# Nanobody substitutions at a helical patch of a Brevibacterium MerR family regulator

The binder covers a mostly helical surface on its target, a MerR family transcriptional regulator from Brevibacterium. One part of this surface is a polar helix bearing histidines, an arginine and acidic residues. The other mixes leucines with glutamine and serines.

Target sequence, possibly one domain of the protein: MKIGDAAAQLGTAAHVLRHWEDEGVVVPDRTASGHRDYSTEHLSRCRIVLSCQSVGMSLAEIRAILHRGEAGRTEVIAARLSAIRAQRTSLDSAEKFLLHVRSCRHDLMTRCPECSEYAG

Starting nanobody: QVQLVESGGGLVQAGGSLRLSCAASGLTSSIIVSGWFRQAPGKEREFVAAIYRSGGTYYADSVKGRFTISRDNSKNTQYLQMNSLKPEDTAVYYCAADTREIPSGDGGYAYWGQGTQVTVSS

Co-folded model of the target and the binder:
């Protein structure tokens, strides 16, 4: 399928797909006339890129995990998992804080031990 | 987070040149891609050009060879040099920027300027 049709299916722009090609993330086939040709497999890889970016991964990180033989792939995955775990912990703390603030009777949050503990 | 201010629009004769500027302020170090879109009366907004932080530039086929996008990082400003202008280039031109490499929505960019009118007379 042509790059314009691929971009439309993915909900993005053709220049984004050209940029991904230049960065080595998803490289489409070329027709005999030199036009880009995106296969079903290429579109599946593009959807993986979109999903990975939605959780904050850079194109460099995504390139590393998409190429099975890429050096450092295991380290990239481990580092991203560690970052996700740290964010989950931070979000859990923020949730506990907001639940407390919702029911807290103190006029000054800085005088509440539980509010102060969230800050640090 | 990011504010964009366009300048340089106006009236120009066919065959002439015009340079649009887009100054960015706020969290400009987070910008990954900047670009230009245009919308003629009664038409959908269309992509014109984009420049990535990496330096990659991309153009719509209708402007390739005539328009050049560039960036001055010291001024947080990107430019669209428009040469060999045609009446069909008449439109409101919008500067846009995004902190992601995958813009979404209409044109997909998170930050937009107010637009500047470019009118090319025959």

Residues are numbered sequentially along each chain, without an antibody numbering scheme. All structures here are computed, and so is every verdict on whether binding rises, falls or stays level.

In the starting model, the binder's Phe47 (framework), Ala50, Tyr52 and Tyr58 (CDR2) and Tyr109 (CDR3) gather around target His15. Binder Glu101 reaches target Leu59, and framework Lys64 lies near the like-charged target Arg18. Each design is made from the current lead and compared with it, beginning with this starting sequence.

## 1. Tyr52Glu and Glu101Pro

Binder Tyr52 hydrogen-bonds to target His15 and lies against both His15 and His19, while Glu101 in CDR3 touches target Leu59. The predicted effect of Tyr52Glu with Glu101Pro is a probable impairment, and the lead is unchanged.

The variant has no dependable binding pose. Glutamate cannot cover the histidines as a ring does, and proline restricts the loop backbone, so either could be responsible.

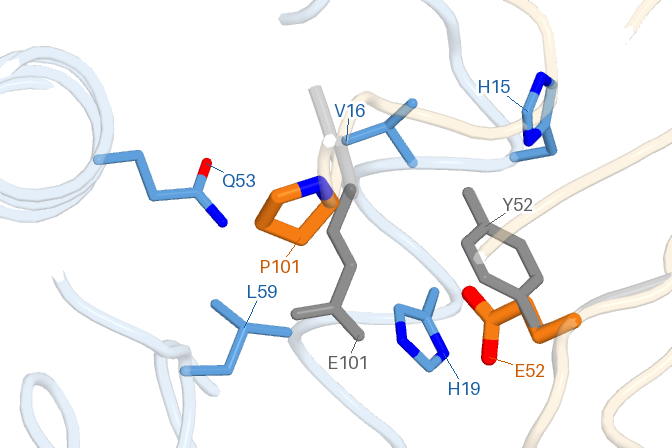
Glu101Pro and Tyr52Glu are overlaid on the earlier pose near target His15, His19 and Leu59, with old side chains gray, new ones orange and target residues blue. Dashes in these pictures mark polar contacts in a single prediction; only those that persist from model to model count as bonds in the text.

## 2. Ile32Phe and Gly56Lys

Neither Ile32 in CDR1 nor Gly56 in CDR2 has a consistent contact with the target. The doubly substituted binder is predicted to grip more tightly and becomes the current lead.

Lys56 rests against target Asp22 and forms a salt bridge with Glu23, while Phe32 only grazes His19. Binder Ile102 also gains contact with target Leu59. A positive charge beside the acidic residues is a plausible explanation, although the substitutions are not tested separately.

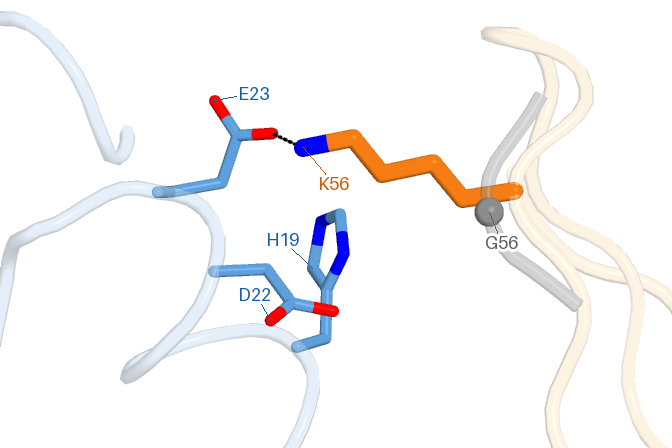
Gly56Lys is shown with target His19, Asp22 and Glu23.

## 3. Tyr58Glu

Binder Tyr58 in CDR2 lies across target His15, Arg18, His19 and Asp22, hydrogen-bonding to His19 and Asp22. With Tyr58Glu, the modelled association seems to deteriorate sharply, so the substitution is dropped.

No reliable complex emerges. The likely cost is the loss of a broad ring against the helix, perhaps compounded by placing a negative charge near Asp22.

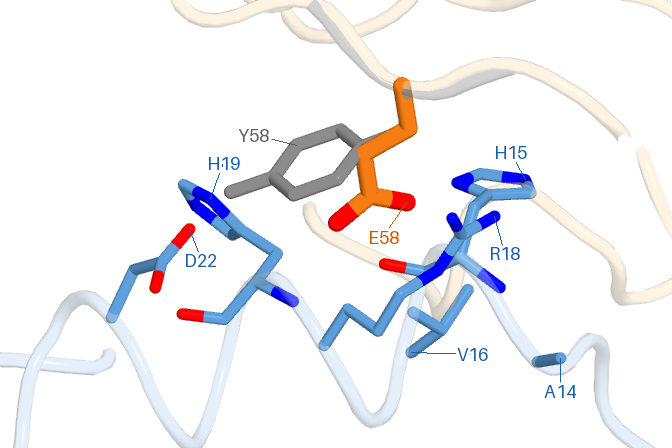
Tyr58Glu is superimposed on the earlier pose beside target His15, Arg18, His19 and Asp22.

## 4. Ala50Asn and Glu101Ile

Binder Ala50 sits against target His15. Glu101 now contacts target Ser58 and Leu59 and hydrogen-bonds to the Leu59 backbone. Together, Ala50Asn and Glu101Ile bring a large predicted impairment and are not kept.

The binder's placement becomes uncertain. Asparagine may crowd His15, and isoleucine has no side-chain group to accept a hydrogen bond. Their separate effects are unknown.

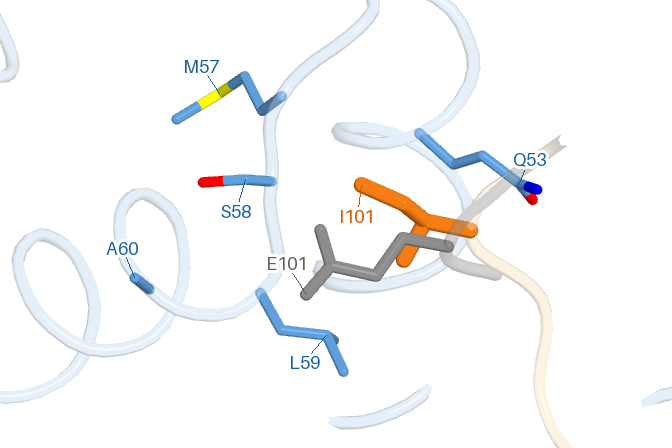
Glu101Ile is laid onto the earlier pose near target Gln53, Ser58 and Leu59.

## 5. Tyr52Asn and Glu101Val

These substitutions replace the binder's tyrosine against target His15 and His19 and its glutamate against target Ser58 and Leu59. This form is expected to grip far less tightly, and the lead stands.

The model cannot settle on a pose. Asparagine can hydrogen-bond but offers little packing surface, while valine gives up the glutamate's polar tip. Both parts of the interface may suffer at once.

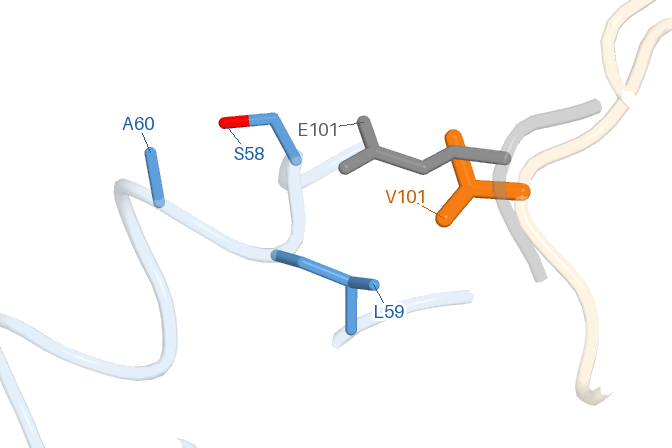
Glu101Val is overlaid on the earlier pose with target Ser58, Leu59 and Ala60.

## 6. Tyr52Leu

Here binder Tyr52, which packs against target His15 and His19 and hydrogen-bonds to His15, changes alone. With Tyr52Leu, the computed association deteriorates greatly, and tyrosine stays.

No trustworthy pose is found. This isolates position 52 and suggests that hydrophobic bulk is insufficient: the histidines appear to need the flat ring, its hydroxyl or both.

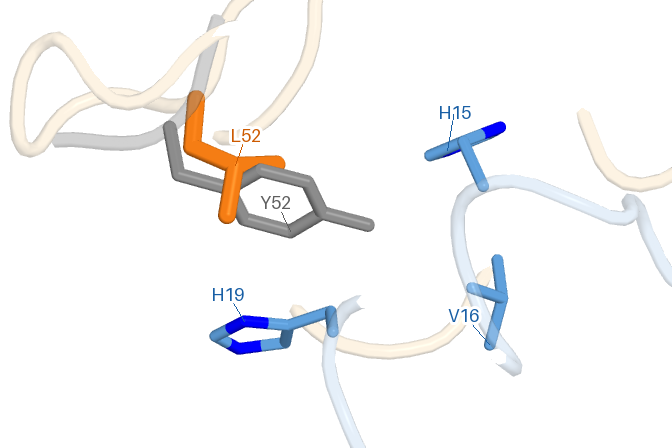
Tyr52Leu is shown with target His15, Val16 and His19.

## 7. Ile102Leu and Gly108Asn

In CDR3, Ile102 touches target Gln53 and Leu59 and hydrogen-bonds to Gln53 through its backbone. Gly108 has no lasting target contact. The predicted effect of this pair is a probable impairment, so the lead is retained.

Leu102 keeps only the packing against Gln53, and Asn108 finds no steady partner. Binder Tyr59 also loses its backbone hydrogen bond to target Arg18. Replacing a flexible glycine may reshape the loop, but neither substitution can be blamed individually.

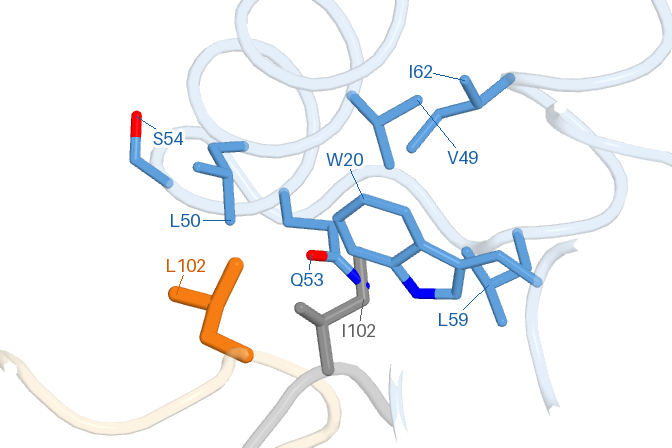
Ile102Leu is shown among target Leu50, Gln53, Ser54 and Leu59.

## 8. Ile102Phe and Tyr109Ser

Binder Ile102 rests on target Gln53 and Leu59, while Tyr109 packs against and hydrogen-bonds to target His15. The form carrying Ile102Phe and Tyr109Ser is predicted to hold the target less tightly and is set aside.

Phe102 spreads over target Gln53, Ser58, Leu59 and Ile62, without the backbone hydrogen bond. Ser109 no longer engages the target. Losing the ring beside His15 may outweigh the wider packing at position 102.

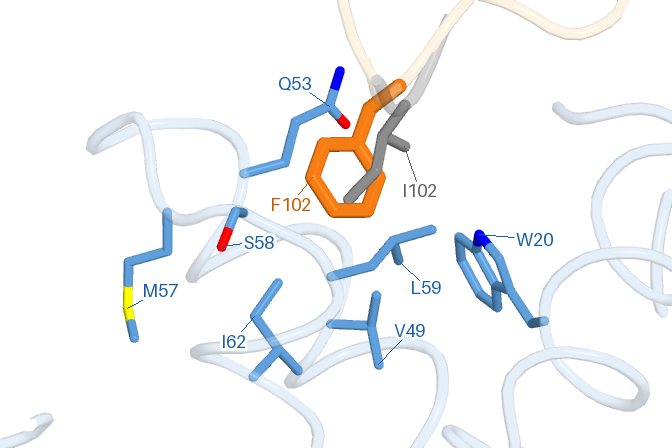
Ile102Phe is shown with target Gln53, Ser58, Leu59 and Ile62.

## 9. Tyr58Leu

Binder Tyr58 spans the target helix from His15 to Asp22, with hydrogen bonds to His19 and Asp22. With Tyr58Leu, the predicted association seems to deteriorate severely, and the lead does not change.

The variant lacks a credible pose. Since an uncharged replacement fares badly too, charge repulsion is unlikely to be the whole explanation for Tyr58Glu. Both remove a long aromatic side chain with a hydrogen-bond donor.

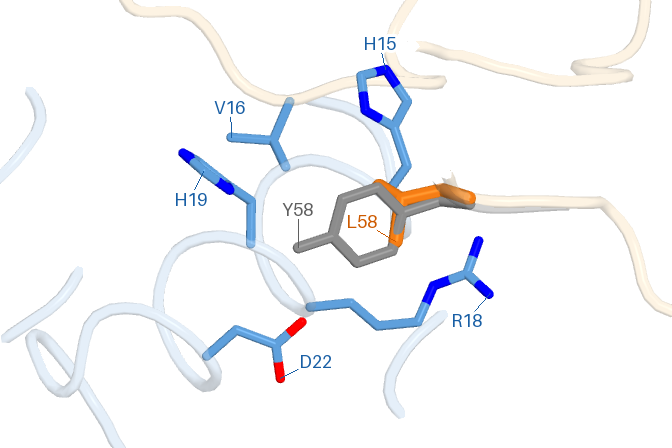
Tyr58Leu is placed on the earlier pose near target His15, Arg18, His19 and Asp22.

## 10. Tyr52His and Ile102Leu

Binder Tyr52 contacts target His15 and His19, and Ile102 contacts target Gln53 and Leu59. Tyr52His with Ile102Leu gives a large predicted impairment, and the pair is discarded.

No binding arrangement is well supported. Histidine is aromatic and polar but shorter than tyrosine, so it may miss the same partners. That fits the other position 52 variants, though Leu102 could contribute.

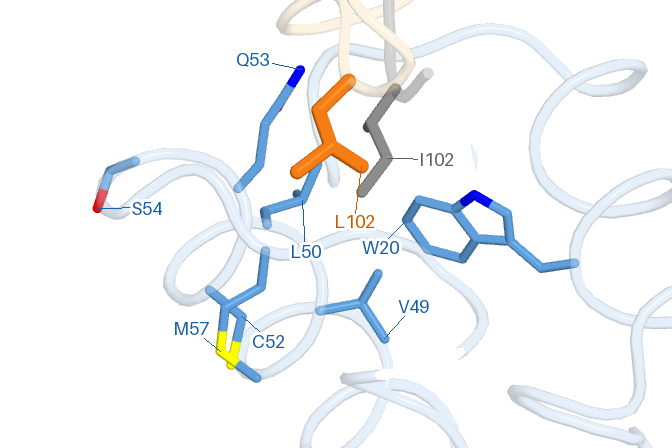
Ile102Leu is superimposed on the earlier pose near target Leu50, Gln53 and Ser54.

## 11. Phe32Asp and Tyr59Glu

Binder Phe32 brushes target His19, and Tyr59 in CDR2 hydrogen-bonds to target Arg18 through its backbone. The Phe32Asp and Tyr59Glu form is expected to grip less tightly and is not adopted.

Its pose is unresolved, which the modest side-chain contacts being replaced do not readily explain. Added negative charge may be unwelcome near a helix carrying Asp22 and Glu23, or the binder's loops may lose internal support.

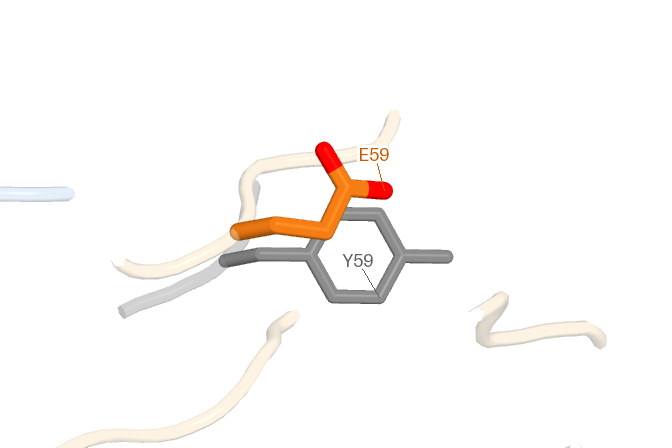
Tyr59Glu is shown with no target residue near enough to be drawn.

## 12. Tyr109Phe

Binder Tyr109 packs against target His15 and hydrogen-bonds to it. With Tyr109Phe, the modelled association improves greatly, and this design becomes the current lead.

Phe109 keeps the packing without the hydrogen bond. Binder Tyr52 gains a hydrogen bond to the His15 backbone, and the backbone of binder Gly107 now bonds to His15, while Tyr58 stops packing against it. Removing the hydroxyl apparently frees His15 for better partners. Together with the serine variant, this suggests that the ring is the useful part.

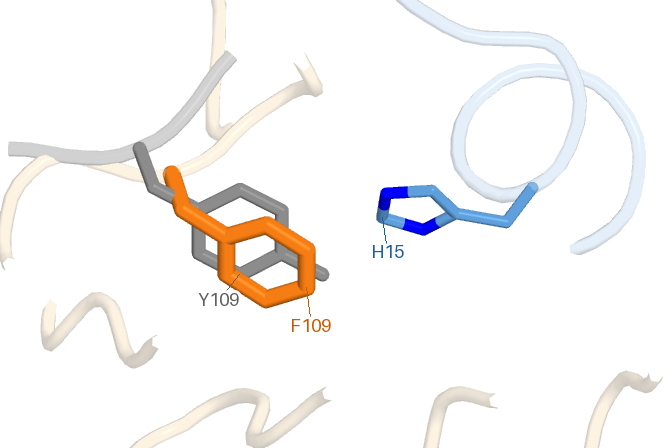
Tyr109Phe is shown beside target His15.

## 13. Tyr58Asn and Ile102Phe

In the current lead, binder Tyr58 covers target Arg18, His19 and Asp22 and hydrogen-bonds to Asp22. Ile102 touches target Val49, Gln53 and Leu59. The predicted result of Tyr58Asn with Ile102Phe is a severe impairment, and neither is carried forward.

The complex cannot be modelled with confidence. Asparagine probably lacks tyrosine's reach and surface, in keeping with the other position 58 variants, but the share due to Phe102 is unknown.

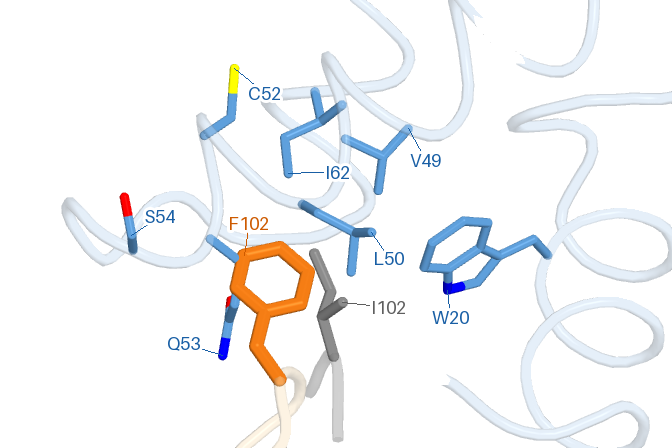
Ile102Phe is overlaid on the earlier pose among target Val49, Leu50, Gln53 and Ile62.

## 14. Ile102Leu and Gly107Ser

Binder Ile102 lies against target Val49, Gln53 and Leu59, and Gly107 in CDR3 makes a backbone hydrogen bond to target His15. The Ile102Leu and Gly107Ser form is predicted to grip more tightly and takes over as the current lead.

Leu102 rests on target Gln53 and Ser54, and Ser107 preserves the bond to His15. Binder Glu101 gains a backbone hydrogen bond to Gln53, and Pro103 gains packing against target Leu50. CDR3 seems to settle into a better fit. Leu102 also appears in less favorable designs, so the gain may depend on Ser107 or on the Phe109 background.

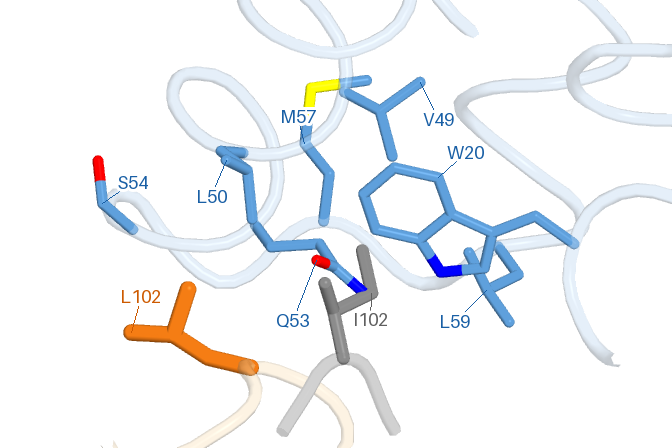
Ile102Leu is shown with target Val49, Leu50, Gln53, Ser54 and Leu59.

## 15. Tyr59Phe

Binder Tyr59 meets target Arg18 through a backbone hydrogen bond. With Tyr59Phe, the computed association seems to hold at about the same level, and the lead keeps its tyrosine.

Phe59 makes the same bond. The hydroxyl appears dispensable, as expected for a contact made by the main chain.

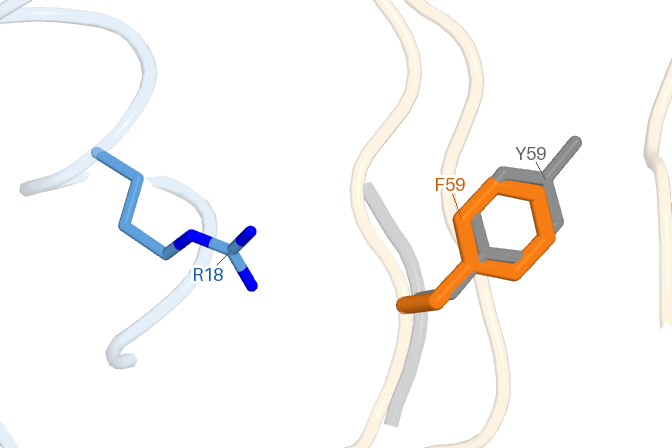
Tyr59Phe is shown with target Arg18.

## The resulting design

The best design overall is design 14, which carries Ile32Phe, Gly56Lys, Ile102Leu, Gly107Ser and Tyr109Phe. It is predicted to bind far better than the starting nanobody, with moderate confidence in the modelled interface.

Final sequence: QVQLVESGGGLVQAGGSLRLSCAASGLTSSIFVSGWFRQAPGKEREFVAAIYRSGKTYYADSVKGRFTISRDNSKNTQYLQMNSLKPEDTAVYYCAADTRELPSGDSGFAYWGQGTQVTVSS

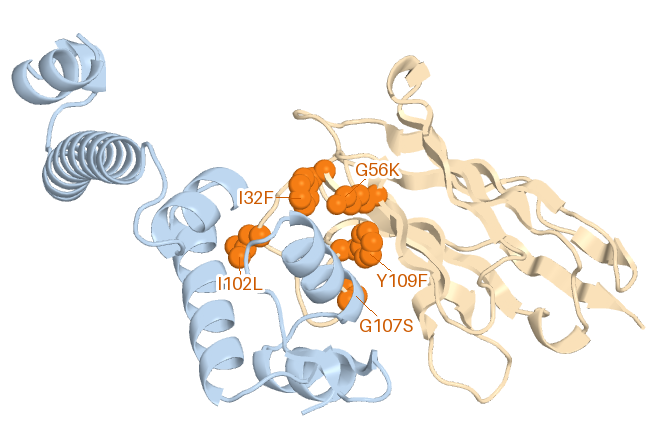
The whole final complex is shown with the target pale blue, the binder pale orange and side chains that differ from the start as orange spheres.

## What the target wants from a binder

The predictions favor enclosing target His15 with binder Phe47, a small Ala50, Tyr52 and a ring without a hydroxyl at 109, supported by a backbone hydrogen bond from 107. Along the same helix, they favor Tyr58 across target Arg18, His19 and Asp22. Binder position 59 bonds to Arg18 through its backbone and accepts tyrosine or phenylalanine. Phe32 and Lys56 help as a pair, although neither has a steady contact in the final model.

On the other part of the surface, the models favor binder Glu101 bonding to target Gln53 and the Leu59 backbone, with Pro103 against target Val16 and Leu50. Position 102 suits an aliphatic side chain, with leucine favored in the company of Ser107 and Phe109.

The clearest thing to avoid is replacing binder Tyr52 or Tyr58, since every such design loses a dependable pose. The predictions also disfavor nonpolar residues at 101, asparagine at 50 or 108, serine at 109 and acidic residues at 32 and 59, although each of these is tested only alongside another substitution.